Reading a Modelled Interface: Substitutions in a Two-Helix Contact Surface on a Mut7-C RNAse Domain-Containing Protein

The target is a Mut7-C RNAse domain-containing protein.

Target sequence: MTKIIVDGMLGNVAKWLRLLGIDTYYERDLEDDKLIELASKYNAILITGDEELSFKAFRKNIKVILLKNKLTKKSMIKKVLSELNINKNNLEIGSRCIRCNNLLKPIDKNLISNKLPKKIIENNDEFWYCDKCDKIYWYGSHWRNIEKELNEILA
Starting binder, the first current lead: QIFTVDELEEIMIFVEALTEAMREYLDLLKNGKSAADKKRMKELETYMVTLAENIPDQIQNALDDQ

Modelled complex:
């Protein structure tokens, strides 16, 4: 339900949040005034590393999470989850496309068996599909790494 | 270290599949004459593109996981 808008400079944060199942709006080249307009319109929380943008948004009663440039990605994610009061039980890992934020749909393995290497098809039972990006997802090394990293962050 | 063993092994699955697809496609370019051969060539073209597009994504995911 909570909508998040991420500053164009924080694309890696946006992708990580989407992997965690968080509804995250991100476009690389939006101007500050447009980000503020969208955050106000959708009652969204704005995530930015830009102190000036943070101040402007705060004056307009937009909730802001400021991520200083010195933070590692892991520390940035930890700060975001903490400020949003999100714990592991509230996450829907793998529910969203990292490219476009669209909700993924389950897809029958037999419909995509000719689109992926045989070893991937043989070693996985569940697949998901983003119909906007035409991209297939499965529980591979990337999602396993995210779960491992999340356990470290929330420990 | 950029890659875990699991990440690199997964990438290698795609590289090996792409190589195999390219070898079949090359054979069909040299020797294929039938309508079935031409149909298979088009299937391989789509498959090769899909495989090739996955490789940069997997590398970037490994970099992002650092």
């Amino acid at each position: 339900m909570t909508k998040i808008i991420v500053d164009g400079m924080l694309g890696n944060v946006a992708k990580w949040l989407r992997l965690l199942g968080i509804d995250t709006y991100y476009e690389r080249d939006l101007e500050d005034d447009k980000l503020i307009e969208l955050a106000s319109k959708y009652n969204a929380i704005l995530i930015t590393g830009d102190e000036e943008l943070s101040f402007k948004a705060f004056r307009k009663n937009i909730k802001v999470i400021l991520l200083k440039n010195k933070l590692t990605k892991k520390s940035m994610i930890k700060k975001v989850l903490s400020e949003l009061n999100i714990n592991k039980n509230n996450l829907e890992i793998g529910s969203r496309c990292i490219r476009c934020n669209n909700l993924l749909k389950p897809i029958d393995k037999n419909l995509i068996s000719n689109k992926l290497p045989k070893k991937i098809i043989e070693n996985n039972d569940e697949f998901w599909y983003c119909d906007k990006c035409d991209k297939i997802y499965w529980y591979g090394s990337h999602w396993r790494n995210i779960e491992k990293e999340l356990n470290e962050i929330l420990a | 270290q950029i890659f875990t063993v699991d990440e690199l092994e997964e990438i290698m699955i795609f590289v090996e599949a792409l190589t195999e697809a390219m070898r079949e496609y090359l054979d069909l370019l040299k020797n294929g004459k039938s309508a079935a051969d031409k149909k298979r060539m088009k299937e391989l073209e789509t498959y090769m593109v899909t495989l090739a597009e996955n490789i940069p994504d997997q590398i970037q995911n490994a970099l992002d996981d650092q």

Every structure and every verdict below was computed, and no experiment stands behind any of them.

1. The first variant combined Asp6Ser/Glu16Val/Leu51Arg. In the starting design, Asp6 and Glu16 on the binder's helix 1 made only light contact, Asp6 with the target's Ser141 and Arg144, Glu16 with its Lys119. Leu51, on helix 2, rested against the target's Pro117. Looking at the three together, the predicted binding verdict was strongly unfavorable, and the starting design remained the current lead. The model gave no trustworthy placement for this variant, so its new contacts cannot be read. A likely contributor is Arg51, which put a long, charged side chain where a nonpolar one had met proline.

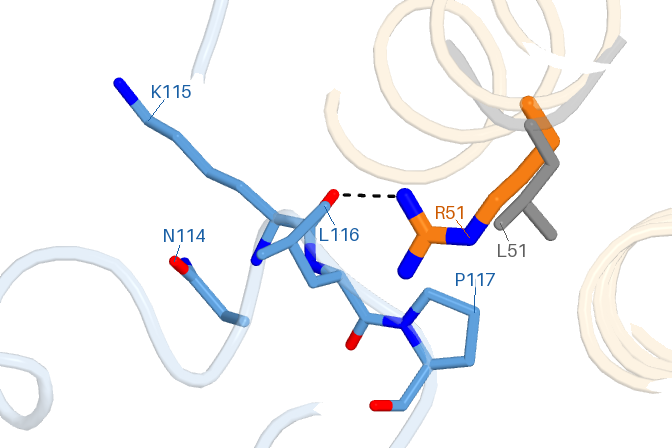
Leu51Arg, with the old side chain in gray, the new one in orange, and the target's Asn114, Lys115, Leu116 and Pro117 in blue. Here and below, any dashes link polar atoms that lie close in one sampled model; the discussion ignores those that don't recur across predictions.

2. The next variant carried Phe14Arg/Asp57Asn/Asp65Asn. Phe14, on helix 1, was packed among the target's Leu116, Pro117, Ile120 and Trp138. On helix 2, Asp57 formed salt bridges with the target's Arg99 and Lys135, and Asp65 hydrogen-bonded to His142. Against the target, this combination was predicted to make a much worse binder, and it was dropped. Again the pose was too uncertain to show what replaced the old contacts. The chemistry suggests one reason: arginine's charge is poorly suited to the largely nonpolar surroundings of Phe14.

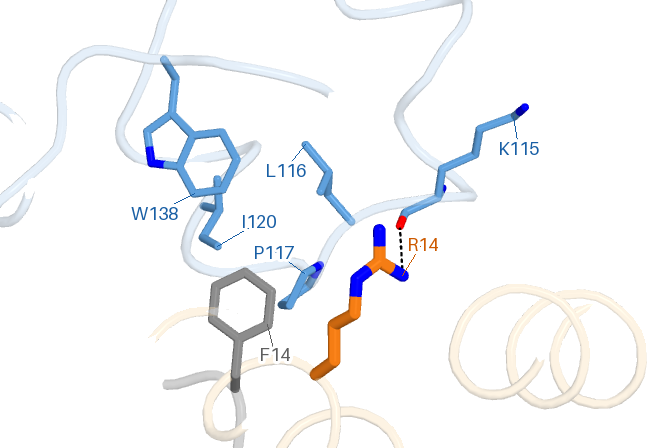
Phe14Arg, shown with the target's Lys115, Leu116, Pro117, Ile120 and Trp138.

3. Glu7Met/Leu51Phe/Asp64Tyr came next. Glu7 on helix 1 hydrogen-bonded to the target's Asn145, Leu51 lay against Pro117, and the backbone of Asp64, near the end of helix 2, hydrogen-bonded to Lys73. It was these three substitutions that were evaluated, and the resulting binder was predicted to be far looser than the current lead, which stayed unchanged. Met7 still packed on Asn145, Phe51 reached both Leu116 and Pro117, and Tyr64 packed on Asn12 and Lys15. However, the binder's Tyr47 lost its packing on Lys115 and Leu116. Perhaps the bulkier Phe51 took over space that Tyr47 had used.

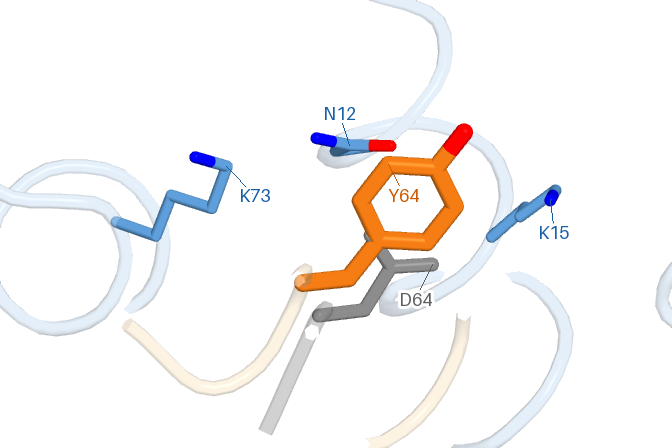
Asp64Tyr, shown with the target's Asn12, Lys15 and Lys73.

4. The variant Glu53Arg/Gln58Met/Asn61Asp changed helix 2 only. Glu53 and Gln58 had no steady contact with the target, while Asn61 packed on His142. Looking at this set, the predicted verdict was favorable, and all three substitutions were carried into a new current lead. Arg53 and Met58 still had no steady target contact, and Asp61 still packed on His142. Elsewhere, the binder's Glu10 gained packing on Ile120 and Thr50 gained packing on Lys115. These modest changes do not clearly explain the gain, and it cannot be assigned to any one substitution.

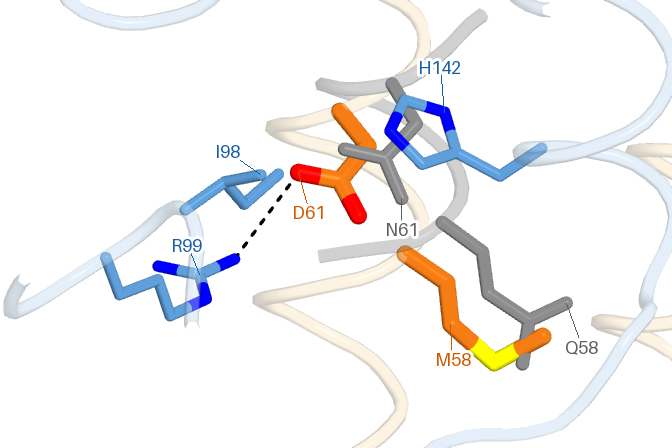
Asn61Asp and Gln58Met, shown with the target's Ile98, Arg99 and His142.

5. Phe14Gln/Leu51Arg/Asp57Glu was built on that lead. Phe14 still sat among Leu116, Pro117, Ile120 and Trp138, Leu51 against Pro117, and Asp57 in salt bridges with Arg99 and Lys135. Against the target, the variant was predicted to be a much worse binder, so the lead did not change. No dependable pose emerged. Glu57 kept the negative charge, so lost charge at that position is not the explanation. More plausibly, two polar side chains had replaced nonpolar ones that faced the target's nonpolar patch.

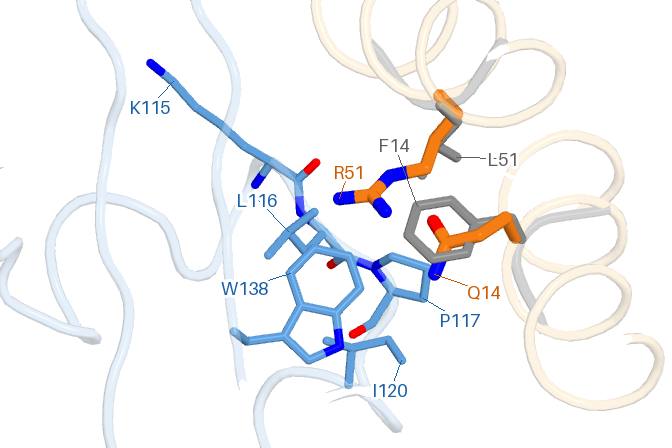
Phe14Gln and Leu51Arg, with the variant laid onto the earlier design's pose beside the target's Lys115, Leu116, Pro117, Ile120 and Trp138.

6. Glu7Asp/Thr46Pro/Pro56Ala followed. Glu7 hydrogen-bonded to Asn145, whereas Thr46 and Pro56, both on helix 2, had no steady contact with the target. It was this trio that was evaluated, and the resulting binder was predicted to be tighter than the current lead. All three substitutions were kept, giving a new lead. Asp7 hydrogen-bonded to both Ser141 and Asn145, Asp6 gained packing on Ser141, and Glu10 gained packing on Trp138, while Thr50 lost its packing on Lys115. The shorter acid at position 7 may suit this polar corner better, but the other two substitutions could also have helped in ways the contacts do not show.

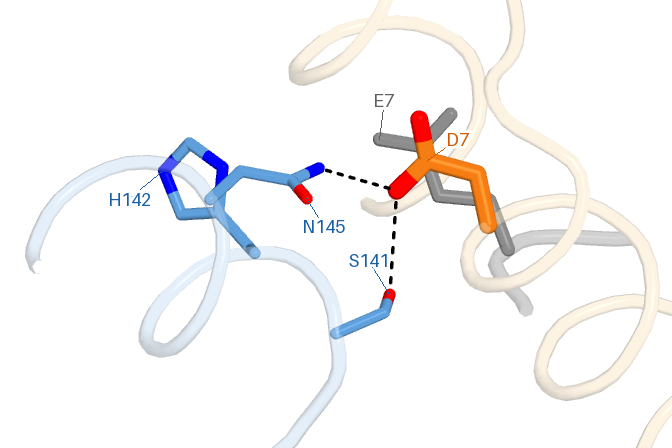
Glu7Asp, shown with the target's Ser141, His142 and Asn145.

7. Asp6Glu/Ile13Leu/Leu51Val tested three conservative changes. Asp6 packed on Ser141 and formed a salt bridge with Arg144, Ile13 on helix 1 packed on Pro117, Lys119 and Ile120, and Leu51 packed on Pro117. Looking at the combination, the predicted verdict was unfavorable, and the lead was retained. Glu6 kept only a hydrogen bond from its backbone to Ser141, Leu13 packed on Lys119 alone, and Val51 scarcely met Pro117. Glu10 also lost its packing on Trp138 and Ser141. The weaker nonpolar packing at positions 13 and 51 probably contributed.

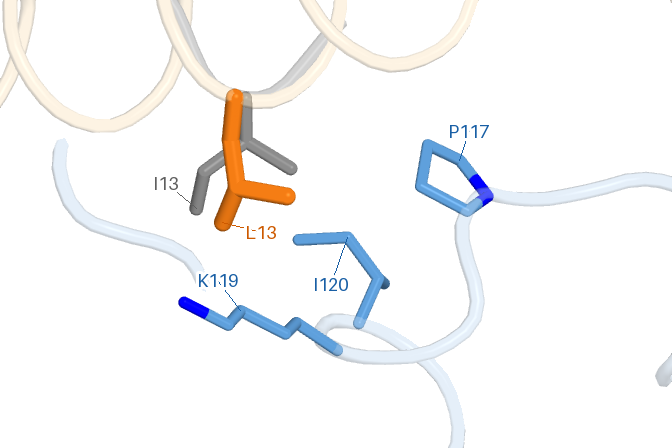
Ile13Leu, shown with the target's Pro117, Lys119 and Ile120.

8. In Glu10Asn/Phe14Gly/Asn54Phe, the first two substitutions altered well-connected residues of helix 1. Glu10 packed on Ile120, Trp138, Gly140 and Ser141, and its side chain hydrogen-bonded to Trp138 and to both the side chain and backbone of Ser141. Phe14 filled its usual nonpolar site, and Asn54 on helix 2 made slight contact with Leu116, Lys135 and Trp138. Against the target, this was predicted to be a much worse binder, and it was discarded. Asn10 and Gly14 kept only faint contact. Phe54 did pack on Leu116, Pro117 and Trp138, and Asp61 gained a salt bridge with Lys135, yet Asp7 lost its hydrogen bond to Ser141. Glycine has no side chain with which to replace the lost ring, a likely part of the cost.

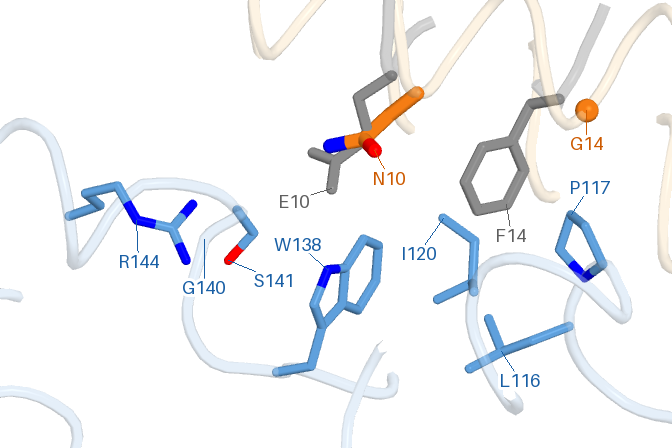
Glu10Asn and Phe14Gly, shown with the target's Leu116, Pro117, Ile120, Trp138, Gly140, Ser141 and Arg144.

9. Asp6Asn/Tyr47Phe/Asp64Asn removed two acids and a hydroxyl. Asp6 bridged to Arg144, Tyr47 packed on Lys115 and Leu116, and Asp64 formed a salt bridge with Lys15. It was this variant that was evaluated, and the resulting binder was predicted to be looser than the current lead, which therefore stood. Phe47 kept the old packing and added Asn114. Asn6 still packed on Ser141 but lost the salt bridge, and Asn64 only grazed Asn12. The loss of two negative charges facing basic target residues is a reasonable explanation.

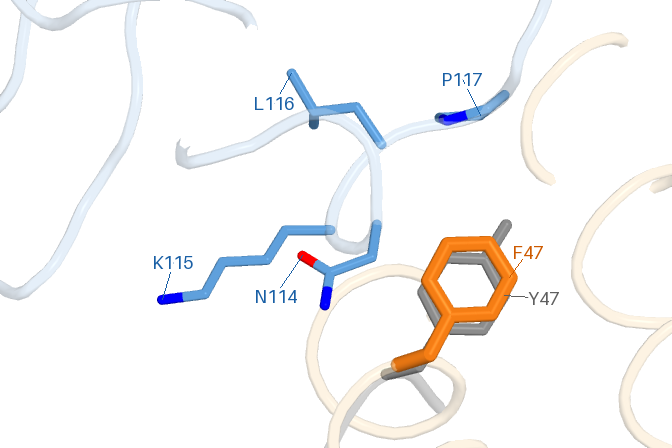
Tyr47Phe, shown with the target's Asn114, Lys115, Leu116 and Pro117.

10. Glu10Gln/Phe14Tyr/Tyr47His changed three side chains that all touched the target: Glu10 at Trp138 and Ser141, Phe14 in its nonpolar site, and Tyr47 on Lys115 and Leu116. Looking at the set, the predicted verdict was strongly unfavorable, and none of it was carried forward. No reliable pose was available to show the new contacts. Tyr14 kept an aromatic ring but added a polar hydroxyl, which may be unwelcome in such nonpolar surroundings.

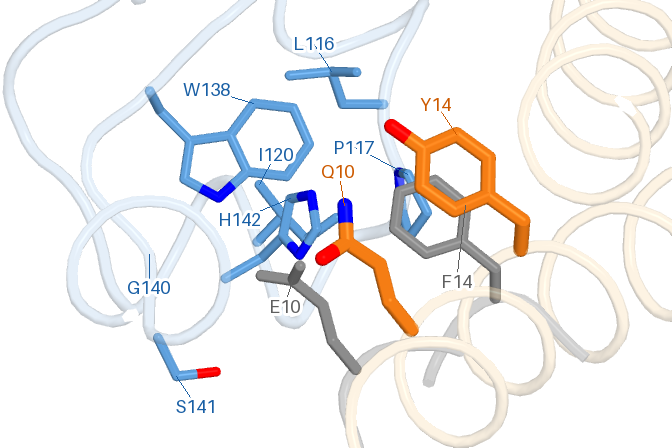
Phe14Tyr and Glu10Gln, shown with the target's Leu116, Pro117, Ile120, Trp138, Gly140, Ser141 and His142.

11. Asp7Arg/Phe14Trp/Tyr47Ala was tried on the same lead. Asp7 hydrogen-bonded to Ser141 and Asn145, Phe14 packed on Leu116, Pro117, Ile120 and Trp138, and Tyr47 covered Lys115 and Leu116. Against the target, the combination was predicted to make a much worse binder, so the lead held. The pose was again unreliable. Trp14 is aromatic and largely nonpolar, but larger than phenylalanine, so it may not have fitted the space. The other two substitutions prevent a firm assignment.

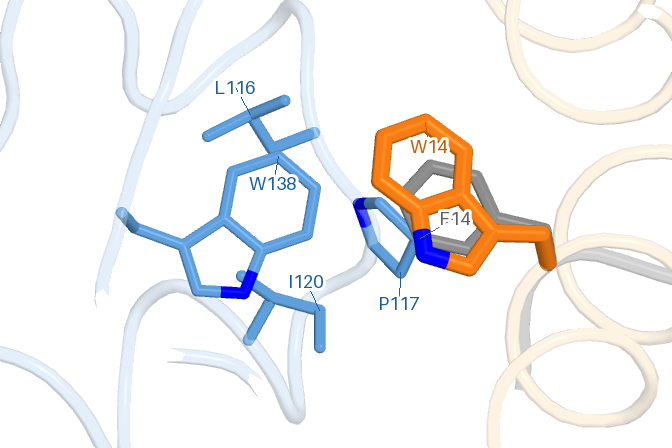
Phe14Trp, shown with the target's Leu116, Pro117, Ile120 and Trp138.

12. Tyr47Asp/Asn54Glu/Asp61Leu altered helix 2. Tyr47 packed on Lys115 and Leu116, Asn54 touched its neighbors lightly, and Asp61 bridged to Lys15 while packing on His142. It was these substitutions that were evaluated, and the resulting binder was predicted to be far looser than the current lead, which was kept. Glu54 gained a salt bridge with Lys135, and Leu61 packed on Ile98 and His142. Asp47, however, had no steady contact, and Asp65 exchanged its hydrogen bond to His142 for a salt bridge with Lys73. The loss of the tyrosine ring's packing probably outweighed the new bridges.

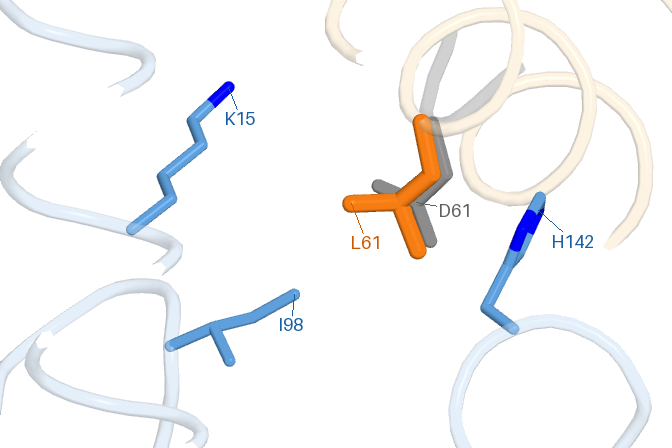
Asp61Leu, shown with the target's Lys15, Ile98 and His142.

13. Phe14Gln/Asp57Tyr/Asp65Asn returned to three contact positions. Phe14 packed in its nonpolar site, Asp57 bridged to Arg99 and Lys135, and Asp65 hydrogen-bonded to His142 and, through its backbone, to Lys73. Looking at the variant, the predicted verdict was strongly unfavorable, and the lead was unchanged. Gln14 packed only on Ile120, Tyr57 only on Ile98, and Asn65 made faint contact with Lys15 and Lys73. Asp6 lost its bridge to Arg144, and Asp64 its bridge to Lys15. Tyrosine cannot supply the negative charge that Asp57 had offered two basic residues, which fits the result.

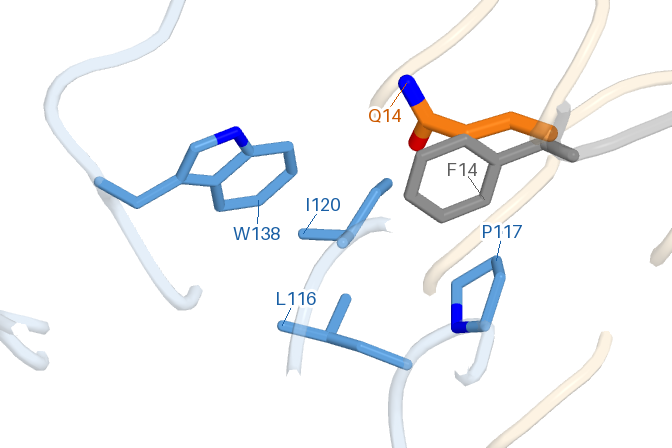
Phe14Gln, shown with the target's Leu116, Pro117, Ile120 and Trp138.

14. Pro46Gly/Thr50Ser/Asp61Asn made milder changes on helix 2. Pro46 had no steady contact, Thr50 brushed Lys115, and Asp61 bridged to Lys15 and packed on His142. Against the target, the variant was predicted to be an essentially unchanged binder, so the lead was left as it was. Ser50 packed on Lys115 and its side chain hydrogen-bonded to that residue's backbone. Asn61 hydrogen-bonded to Lys15 and His142, which may have compensated for the lost salt bridge.

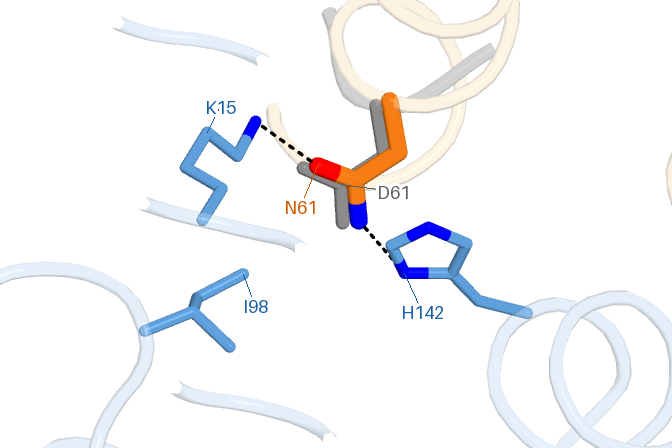
Asp61Asn, shown with the target's Lys15, Ile98 and His142.

15. Ile13Leu/Phe14Met/Leu51Tyr reshaped the nonpolar contact. Ile13 packed on Pro117, Lys119 and Ile120, Phe14 on Leu116, Pro117, Ile120 and Trp138, and Leu51 on Pro117. It was this trio that was evaluated, and the resulting binder was predicted to be far looser than the current lead, so it was set aside. Leu13 lost Ile120, Met14 kept only Pro117 and Trp138, and Tyr51 shifted to Lys115 and Leu116. Asp6 also lost its contacts with Ser141 and Arg144. Nonpolar character alone evidently did not preserve the packing, perhaps because shape matters too.

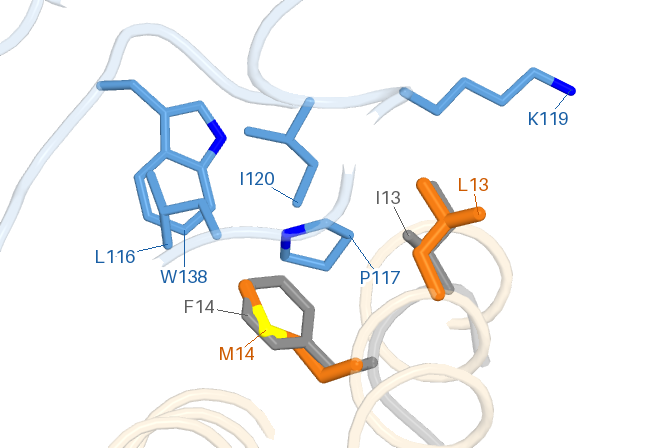
Phe14Met and Ile13Leu, shown with the target's Leu116, Pro117, Lys119, Ile120 and Trp138.

16. Ile13Ser/Ala17Gly/Asp61Pro followed. Ile13 packed on Pro117, Lys119 and Ile120, Ala17 on helix 1 packed on Pro117, and Asp61 met Lys15 and His142. Looking at the three, the predicted verdict was strongly unfavorable, and the lead remained in place. Ser13 packed only on Lys119, Gly17 had no steady contact, and Pro61 kept His142 but not Lys15. Glu10 also lost its packing on Trp138 and Ser141. Smaller side chains at positions 13 and 17 left less nonpolar surface against the target, a probable factor.

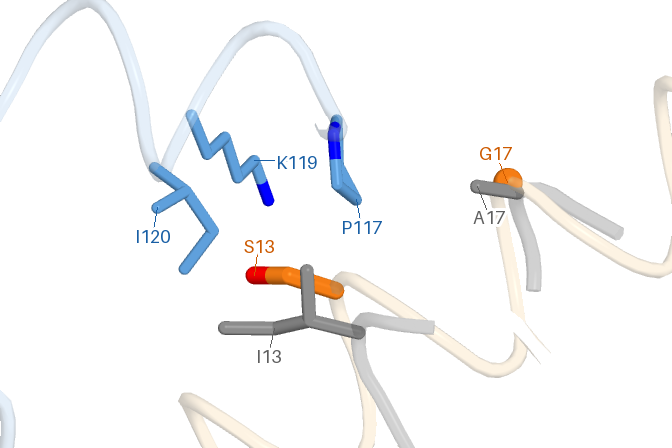
Ile13Ser and Ala17Gly, shown with the target's Pro117, Lys119 and Ile120.

17. Glu10Val/Ile13Val/Asp64Arg was also built on the current lead. Glu10 packed and hydrogen-bonded around Trp138 and Ser141, Ile13 packed on Pro117, Lys119 and Ile120, and Asp64 bridged to Lys15. Against the target, this was predicted to be a worse binder, and it was not adopted. Val13 kept all of isoleucine's packing, so the contacts give no sign of harm there. Val10 barely reached Ile120 and Trp138, and Arg64 lay near the target's like-charged Arg28. Valine's side chain cannot hydrogen-bond as Glu10 had, which may account for part of the decline.

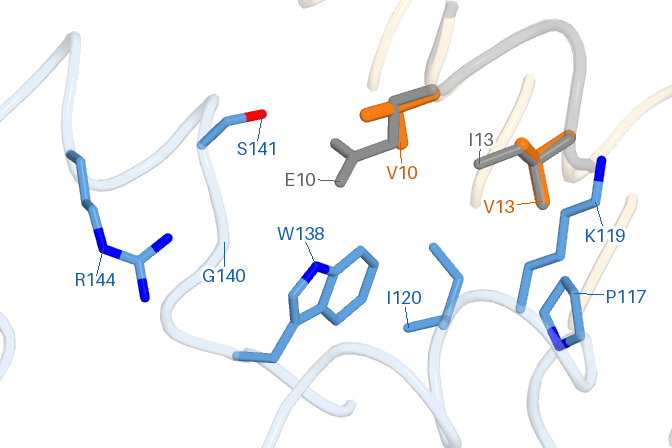
Glu10Val and Ile13Val, shown with the target's Pro117, Lys119, Ile120, Trp138, Gly140, Ser141 and Arg144.

The best design overall was the lead established in paragraph 6. It differs from the start by Glu7Asp/Thr46Pro/Glu53Arg/Pro56Ala/Gln58Met/Asn61Asp and is predicted to bind better than the starting design.

Final binder: QIFTVDDLEEIMIFVEALTEAMREYLDLLKNGKSAADKKRMKELEPYMVTLARNIADMIQDALDDQ

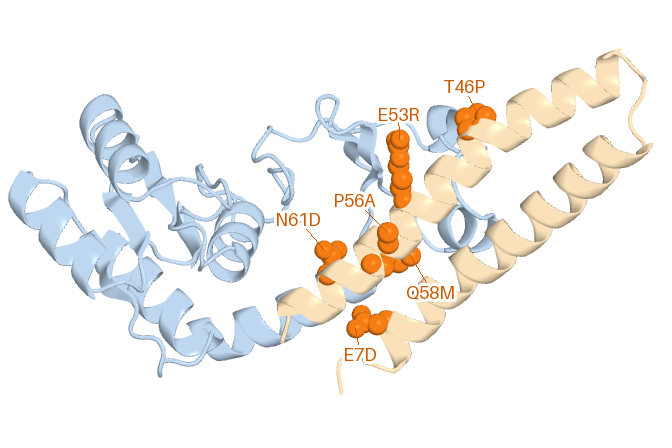
The whole final complex, with the target in pale blue, the binder in pale orange, and the side chains that differ from the start as orange spheres.

What the predictions favor is a nonpolar center flanked by acidic and hydrogen-bonding side chains. At the center, Phe14 should stay: arginine, glutamine, glycine, tyrosine, tryptophan and methionine all appeared in much worse variants, though always with other changes. Ile13 and Leu51 also favor nonpolar side chains of suitable shape. Valine preserved the contacts at 13 but not at 51. Ala17 adds a small contact with Pro117, and an aromatic ring at 47 covers Lys115 and Leu116.

Around that center, the predictions favor keeping Glu10 for Trp138 and Ser141, Asp7 for Ser141 and Asn145, and Asp6 for Arg144. On helix 2, Asp57 faces Arg99 and Lys135, while Asp64 and Asp65 lie near Lys15, Lys73 and His142. Position 61 accepts aspartate or, with little predicted change, asparagine. Positions 46, 53, 56 and 58 lack steady contacts and seem freer to vary.

The main things to avoid are charged or polar replacements in the nonpolar center, lost acids opposite basic target residues, and added positive charge beside them. Because substitutions were tested in groups, these are patterns to weigh, not isolated effects.